# Reshaping the interface of a minibinder against YajD

The target was the putative HNH nuclease YajD from Bacillota, possibly a single domain of it: MPGKPYRVCNHPGCSQLVKPPARYCAAHQQKEAERRRGQQRHYDRYARNKKAKAFYQSKEWKGPGGARQRALVRDNHICQECLRHGRLTKAVTVHHIKPLLEFWELRLELSNLESVCLPCHNRKGH

The starting design was a minibinder of 89 residues: SKARAKRVIKLLIEIMISSIRAGEETGPKDIKAFKAQQKEFERKYLELAKRFGVSPKMAAKLLELFSKGMDAVAKGKSASKYIKLLKQQ

Computed backbone of the complex, before any changes:
Amino acid sequence: MPGKPYRVCNHPGCSQLVKPPARYCAAHQQKEAERRRGQQRHYDRYARNKKAKAFYQSKEWKGPGGARQRALVRDNHICQECLRHGRLTKAVTVHHIKPLLEFWELRLELSNLESVCLPCHNRKGH
Amino acid sequence: SKARAKRVIKLLIEIMISSIRAGEETGPKDIKAFKAQQKEFERKYLELAKRFGVSPKMAAKLLELFSKGMDAVAKGKSASKYIKLLKQQ
Repeated sequence: MPGKPYRVCNHPGCSQLVKPPARYCAAHQQKEAERRRGQQRHYDRYARNKKAKAFYQSKEWKGPGGARQRALVRDNHICQECLRHGRLTKAVTVHHIKPLLEFWELRLELSNLESVCLPCHNRKGH
Repeated sequence: SKARAKRVIKLLIEIMISSIRAGEETGPKDIKAFKAQQKEFERKYLELAKRFGVSPKMAAKLLELFSKGMDAVAKGKSASKYIKLLKQQ
């Protein structure tokens, strides 16, 4: 029967025949697609973590006159979550009310920042 | 109670000292902005002192020491004297 010659699946050790232009048999095409999606998810998470780390090290965040210090001064170094519950606790950090990476345009907005103690910060998942 | 009031006063002192030391470490470049931030801090401090039952006399005393510490920072001088006085309250 005339037609395009079959080729061996490109997956190492596979002997399945595939009709060009396909390079993988059906099983290994799905496996390769899943592998590539997994690699992309890992890279995206790595890039997101790197972006957040760079922001928290930036002068606009932690430097003199930066957003962190402005939020602490506005809040009198008091944990705002504890204050809402009638407790007076020293703040040790500043958290983003709307998540940093999802709301990047709000990263320096004081209205998106509030000072918190460490227990409150840990509960908020940052 | 007396123990609760003493704990609140101690915390407010720690907050004042932290604010003075942050100013020393930063070294204000814009004195107008630094003084505006100081005024806002002092306003909110008075609200907190009233809410948590600090006497007006004690609140005024702590505020005076804080203001002198911040004035020293604005002049590029050590605030250590006023930090020490705050710790003694």

The site consisted mostly of target loops. At its center lay N76, H77 and I78, flanked by P64 and the helical V73 and R74 on one side, and by L83 and the loop from G86 to K90 on the other. The binder met this surface with two helices. Helix 1 supplied L11, L12, I15, S18 and T26, while helix 2 supplied F41, K44, L48, R51 and F52.

All structures and outcomes here were predicted by computation, and none was measured in an experiment. Each variant was made from the best design so far, called the parent, and compared with it. Every change refers to a binder residue.

## The central loop and the face of helix 2

The first variant combined I15Y and F52Y. In the parent, I15 rested against target N76, H77 and I78, and F52 lay against target L83, G86, R87 and L88. The variant ranked worse and was set aside. It could not be placed reliably on the target, so its contacts were unknown. Either tyrosine may have crowded a close fit, but their effects could not be separated.

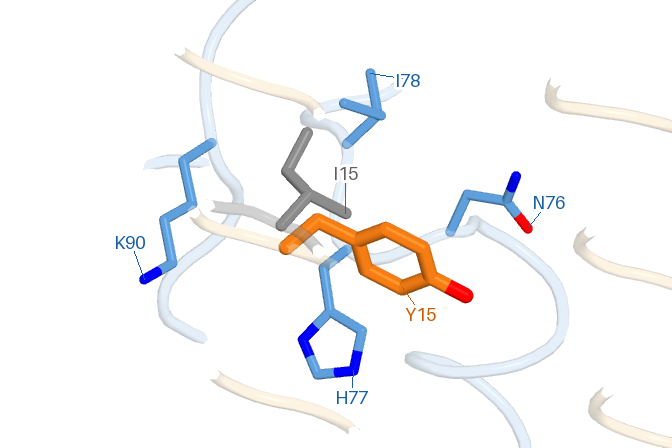
I15Y laid onto the parent's pose near target N76, H77, I78 and K90, with the old side chain gray, the new one orange and target residues blue. Dashes in these pictures mark polar contacts in a single prediction; only those that persist from model to model count as bonds in the text.

A33T changed a helix 2 alanine that had no consistent contact with the target. Predicted binding was essentially unchanged, and the parent stayed. Threonine found no partner either, which suggested that its extra methyl and hydroxyl groups lay too far from the interface to matter.

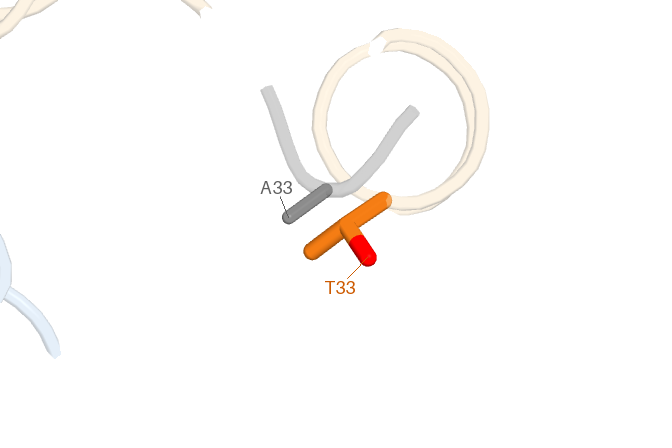
A33T, with no target residue near enough to be drawn.

One turn along, Q37W replaced a glutamine that grazed target V73. This variant was predicted to bind worse and was dropped. No dependable binding arrangement emerged for it. Tryptophan offers a broad nonpolar surface, but its rigid rings may have been hard to fit where a slender, flexible side chain had been.

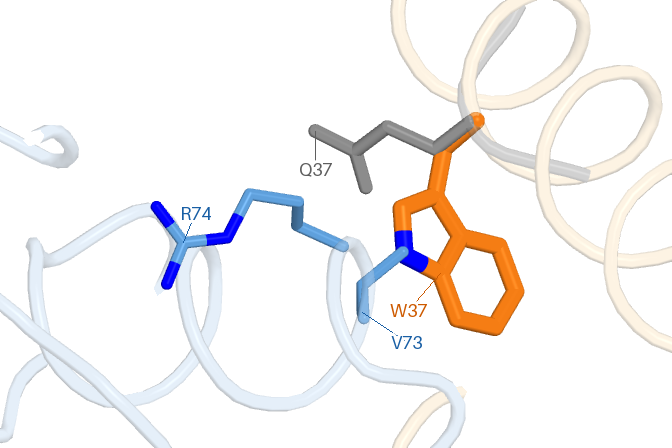
Q37W laid onto the parent's pose, beside target V73 and R74.

F41Q altered a phenylalanine that leaned on target N76 and also formed a hydrogen bond to it through the binder's backbone. Predicted binding improved, and the variant became the parent. Q41 only brushed target V73 and N76, while binder Y45 settled against N76. Binder K44 lost its hydrogen bond to the backbone of target R74, and binder L48 lost touch with target L83. These contacts did not clearly explain the gain, though a bulky aromatic ring may have suited the polar N76 poorly.

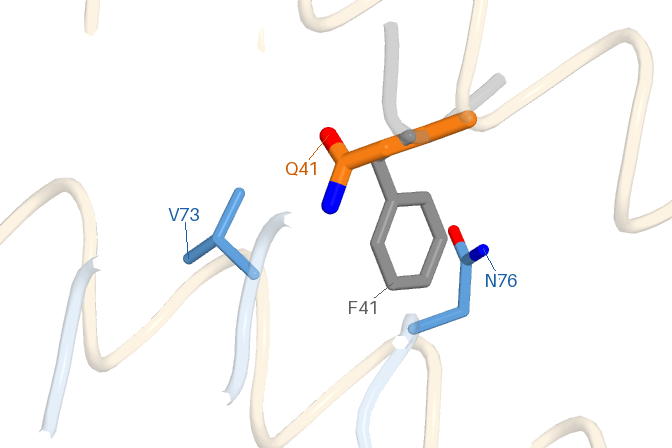
F41Q beside target V73 and N76.

In this parent, Q37 sat more firmly against target V73, and Q37M exchanged it for methionine. The variant ranked worse, so glutamine remained. M37 still met V73, but binder L11 lost its contact with target K90. Because methionine is close to glutamine in length, the result hinted that the polar amide was useful here, even beside a nonpolar valine.

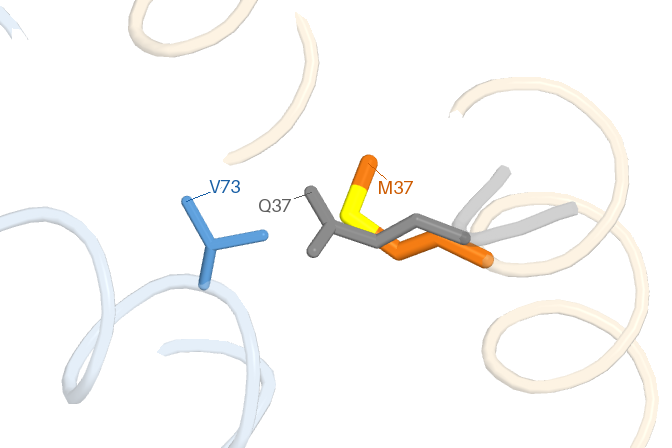
Q37M next to target V73.

## The flanks, around target L88 and P64

V8G and F52Y came together. V8 had made light contact with target L88, and F52 had rested on target G86 and L88. Predicted binding was greatly reduced, and neither change was kept. The variant had no trustworthy placement on the target. Glycine tends to destabilize helices, and tyrosine's hydroxyl can be costly to bury, so either could have contributed. F52Y had now appeared in two poorer variants, but never alone.

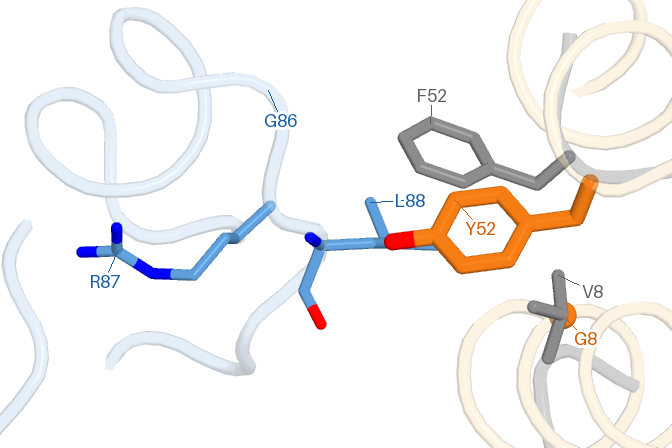
V8G and F52Y laid onto the parent's pose, near target G86, R87 and L88.

R7M removed a positive charge from a helix 1 position with no lasting target contact. It ranked worse than the parent and was discarded. Methionine made no stable contact either, leaving the loss unexplained by the interface. An effect on the binder's own helix or overall charge was possible.

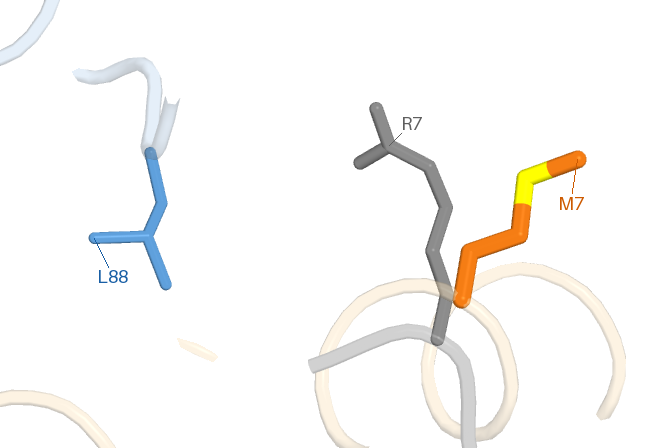
R7M, with target L88 drawn nearby.

At the other end of helix 1, E25D shortened a glutamate that touched target P64 and formed a hydrogen bond with target Q69. The ranking hardly moved, and E25 was retained. Aspartate lost the hydrogen bond and only skimmed P64. That bond probably added little, as is common where water can replace a polar partner.

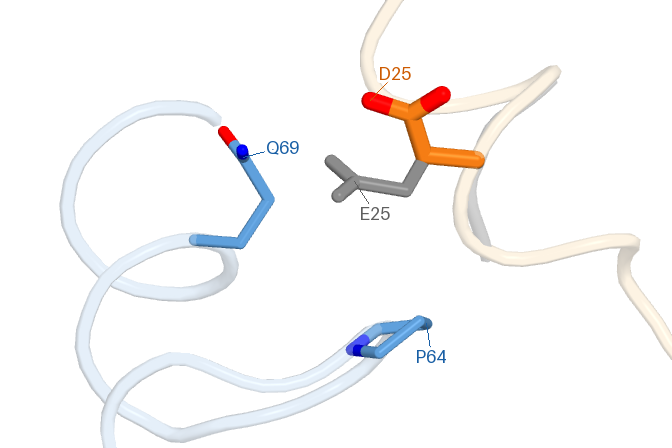
E25D near target P64 and Q69.

## Both helices along target V73 to K90

Q37I was paired with R51T on helix 2. Q37 had lain against target V73, while R51 had just reached target L83 and G86. The pair was predicted to bind worse and was not carried forward. Its position on the target was uncertain. Both new residues branch near the backbone, which helices tend to disfavor. The result fitted a preference for glutamine at position 37, although R51T may have shared the blame.

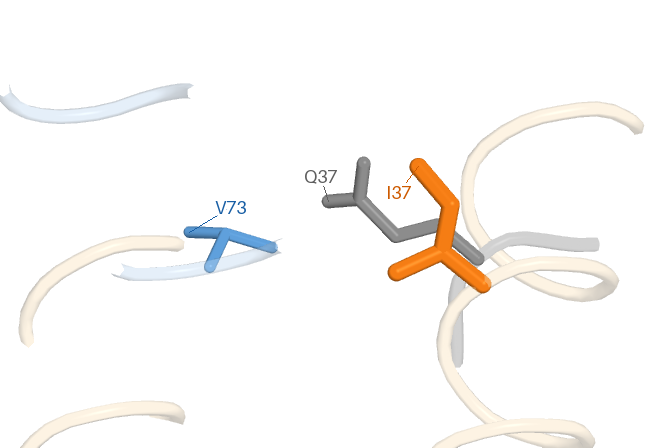
Q37I beside target V73.

I15H put histidine in place of the isoleucine that contacted target H77 and I78. This variant ranked far worse, and the parent stood. The complex could not be modelled with confidence. A rigid, polar ring probably fitted badly against the central loop, through its shape or by burying nitrogens without hydrogen bond partners.

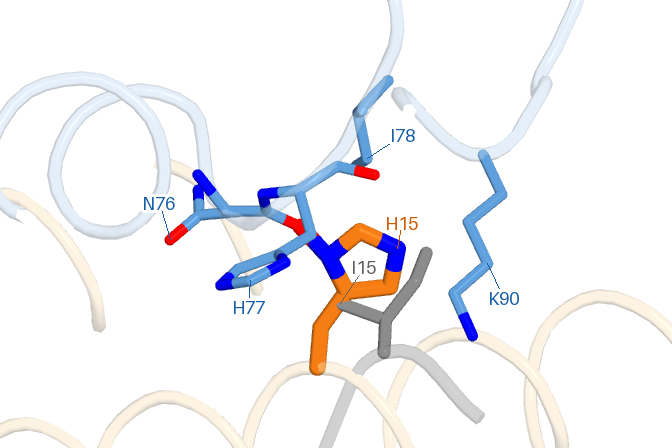
I15H among target N76, H77, I78 and K90.

S18Y and E25F placed two aromatic residues on helix 1. S18 had touched target H77 and hydrogen-bonded to target K90, and E25 had done likewise with target P64 and Q69. Predicted binding was reduced, so both changes were left behind. Y18 still met H77, F25 still met P64, and binder I15 gained contact with target N76, but both hydrogen bonds disappeared. Since E25D had shed the Q69 bond at no evident cost, the K90 bond was the likelier loss to matter, though neither change was isolated.

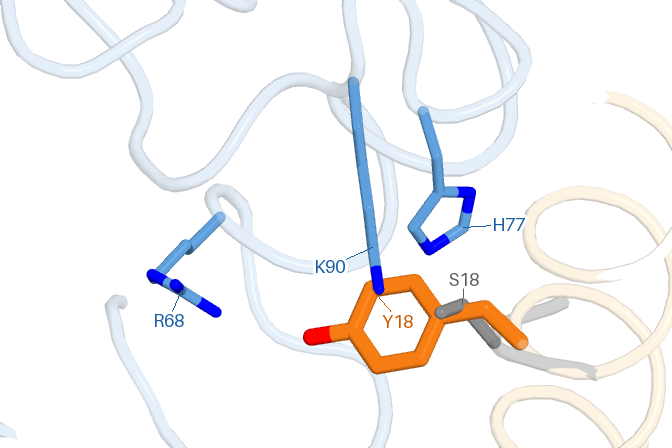
S18Y near target R68, H77 and K90.

L11T introduced a smaller, more polar residue where leucine had pressed against target L88, T89 and K90. The variant ranked far better and became the parent, carrying F41Q with it. T11 kept the contacts with L88 and T89 but not K90, and binder I15 now reached target L88. The shorter side chain may have let helix 1 sit more comfortably against this loop.

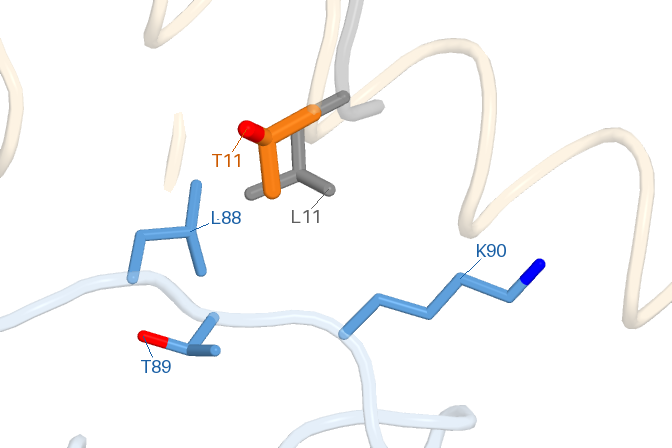
L11T against target L88, T89 and K90.

The next variant joined I15A with Q41V. I15 had been in contact with target H77, I78, L88 and K90, whereas Q41 had only grazed target V73 and N76. Predicted binding improved greatly, and both changes joined L11T in the new parent.

A15 lightly touched target N76, H77, I78 and K90, and the backbone of V41 formed a hydrogen bond to N76. Elsewhere, binder T11 gained contact with target K90, binder L12 met target L88, and binder S19 hydrogen-bonded to target H77, while binder L48 parted from target I78 and L88. Smaller side chains at the center may have allowed their neighbors to engage, but the gain could be credited only to the pair.

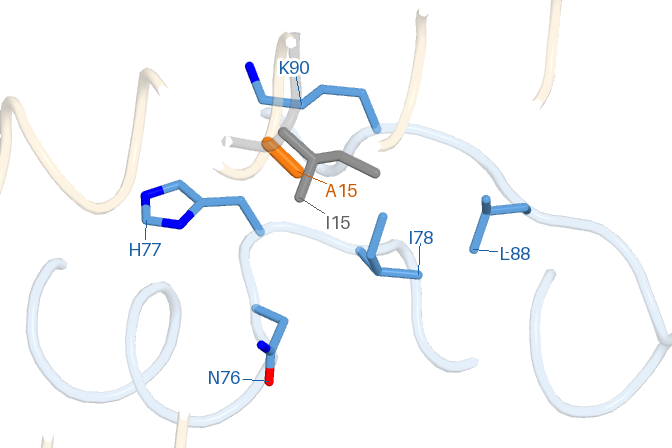
I15A among target N76, H77, I78, L88 and K90.

## Polar contacts and the loop they surround

K44W replaced a lysine that hydrogen-bonded to the backbone of target R74 and lay along target N76. The variant ranked about level with the parent, which was kept. W44 lost the hydrogen bond and made only slight contact with N76. The lysine's bond therefore seemed dispensable, in keeping with its earlier loss in the better-ranked F41Q variant.

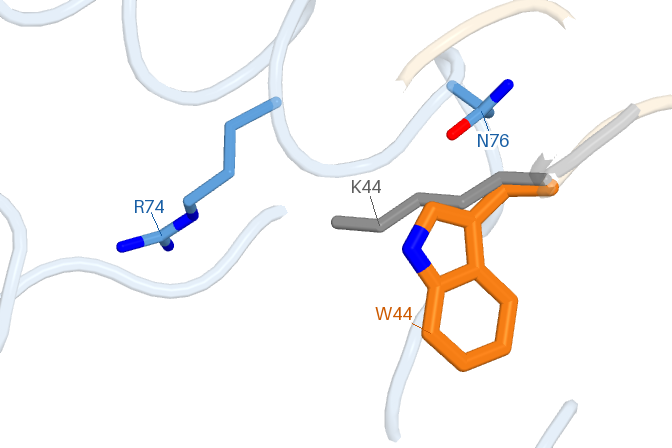
K44W beside target R74 and N76.

R51L changed an arginine that, in this parent, rested on target L83 and formed a hydrogen bond to its backbone. There was no appreciable change in predicted binding, and arginine stayed. Leucine merely brushed L83, without the bond. Position 51 probably lay at a forgiving edge, where even a well-formed contact added little.

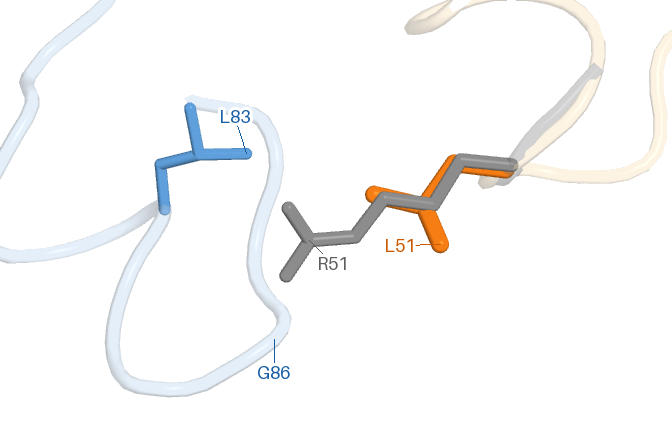
R51L near target L83 and G86.

S19Q lengthened the serine that hydrogen-bonded to target H77. It was predicted to bind about as well as the parent and was not adopted. Q19 kept that bond, touched target V73 and formed another bond to the V73 backbone. Binder E14, A15 and L48 gained contact with target K90, H77 and L88, respectively, but binder T26 lost its hydrogen bond to the backbone of target G65. That loss, or the cost of holding a flexible side chain still, may have offset the additions.

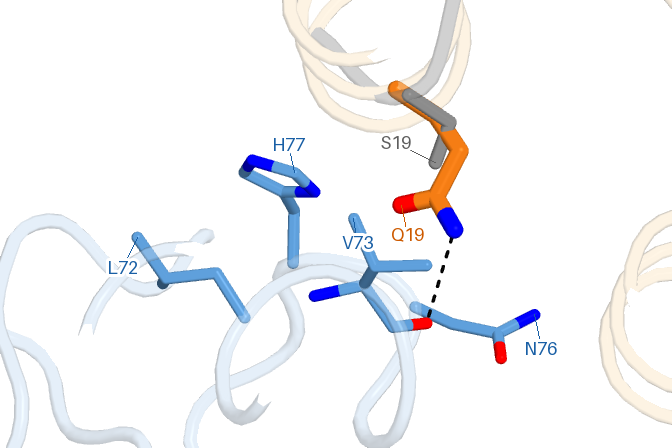
S19Q among target L72, V73, N76 and H77.

A15W substituted tryptophan for the alanine in light contact with target N76, H77, I78 and K90. Predicted binding fell sharply, and alanine was retained. No reliable bound structure was obtained. Together with the histidine and tyrosine variants, this suggested that the space facing position 15 could not accommodate a ring.

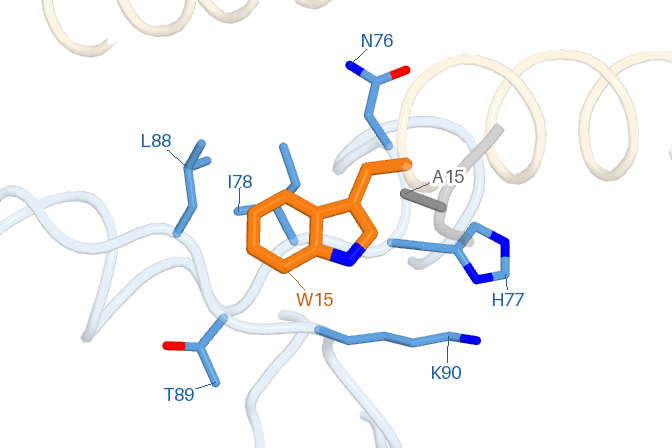
A15W laid onto the parent's pose, among target N76, H77, I78, L88, T89 and K90.

## The interface as a whole

The best design came from the I15A and Q41V variant and differed from the start by L11T, I15A and F41V. It ranked far better than the starting design, and its interface was predicted with confidence.

Its sequence was: SKARAKRVIKTLIEAMISSIRAGEETGPKDIKAFKAQQKEVERKYLELAKRFGVSPKMAAKLLELFSKGMDAVAKGKSASKYIKLLKQQ

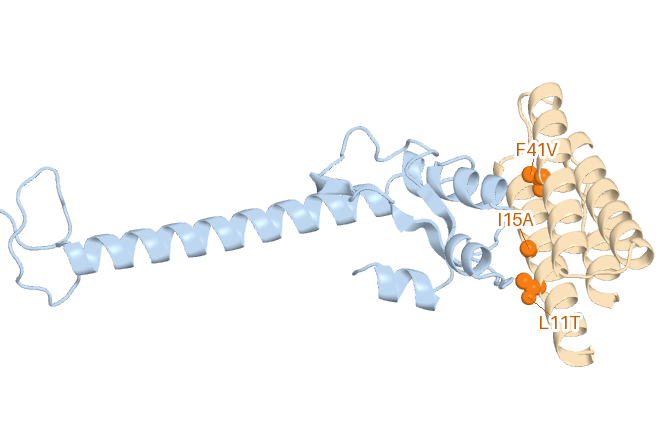
The final complex, with the target pale blue, the binder pale orange and the side chains that differ from the start as orange spheres.

The predictions favored compact side chains facing the target's loops: threonine at binder position 11, and alanine at 15 together with valine at 41. Around them, binder L12, L48 and F52 provided nonpolar cover for the patch formed by target L83 and L88. Binder S18 and S19 offered hydroxyl groups to target K90 and H77, while binder Y45 and the V41 backbone held target N76. On the far flank, binder T26 hydrogen-bonded to target G65 and Q69, and glutamine was the preferred residue among those tried at binder position 37, beside target V73.

Binder positions 19, 25, 33, 44 and 51 each tolerated a single change without benefit. The predictions disfavored rings at position 15, phenylalanine at 41, nonpolar replacements for Q37 and methionine in place of R7. Glycine at 8, tyrosine at 18 or 52, phenylalanine at 25 and threonine at 51 also warranted caution, although they were seen only in paired changes. Overall, this target appeared to prefer a binder that left room for its central loop and surrounded it with well-placed polar and nonpolar contacts.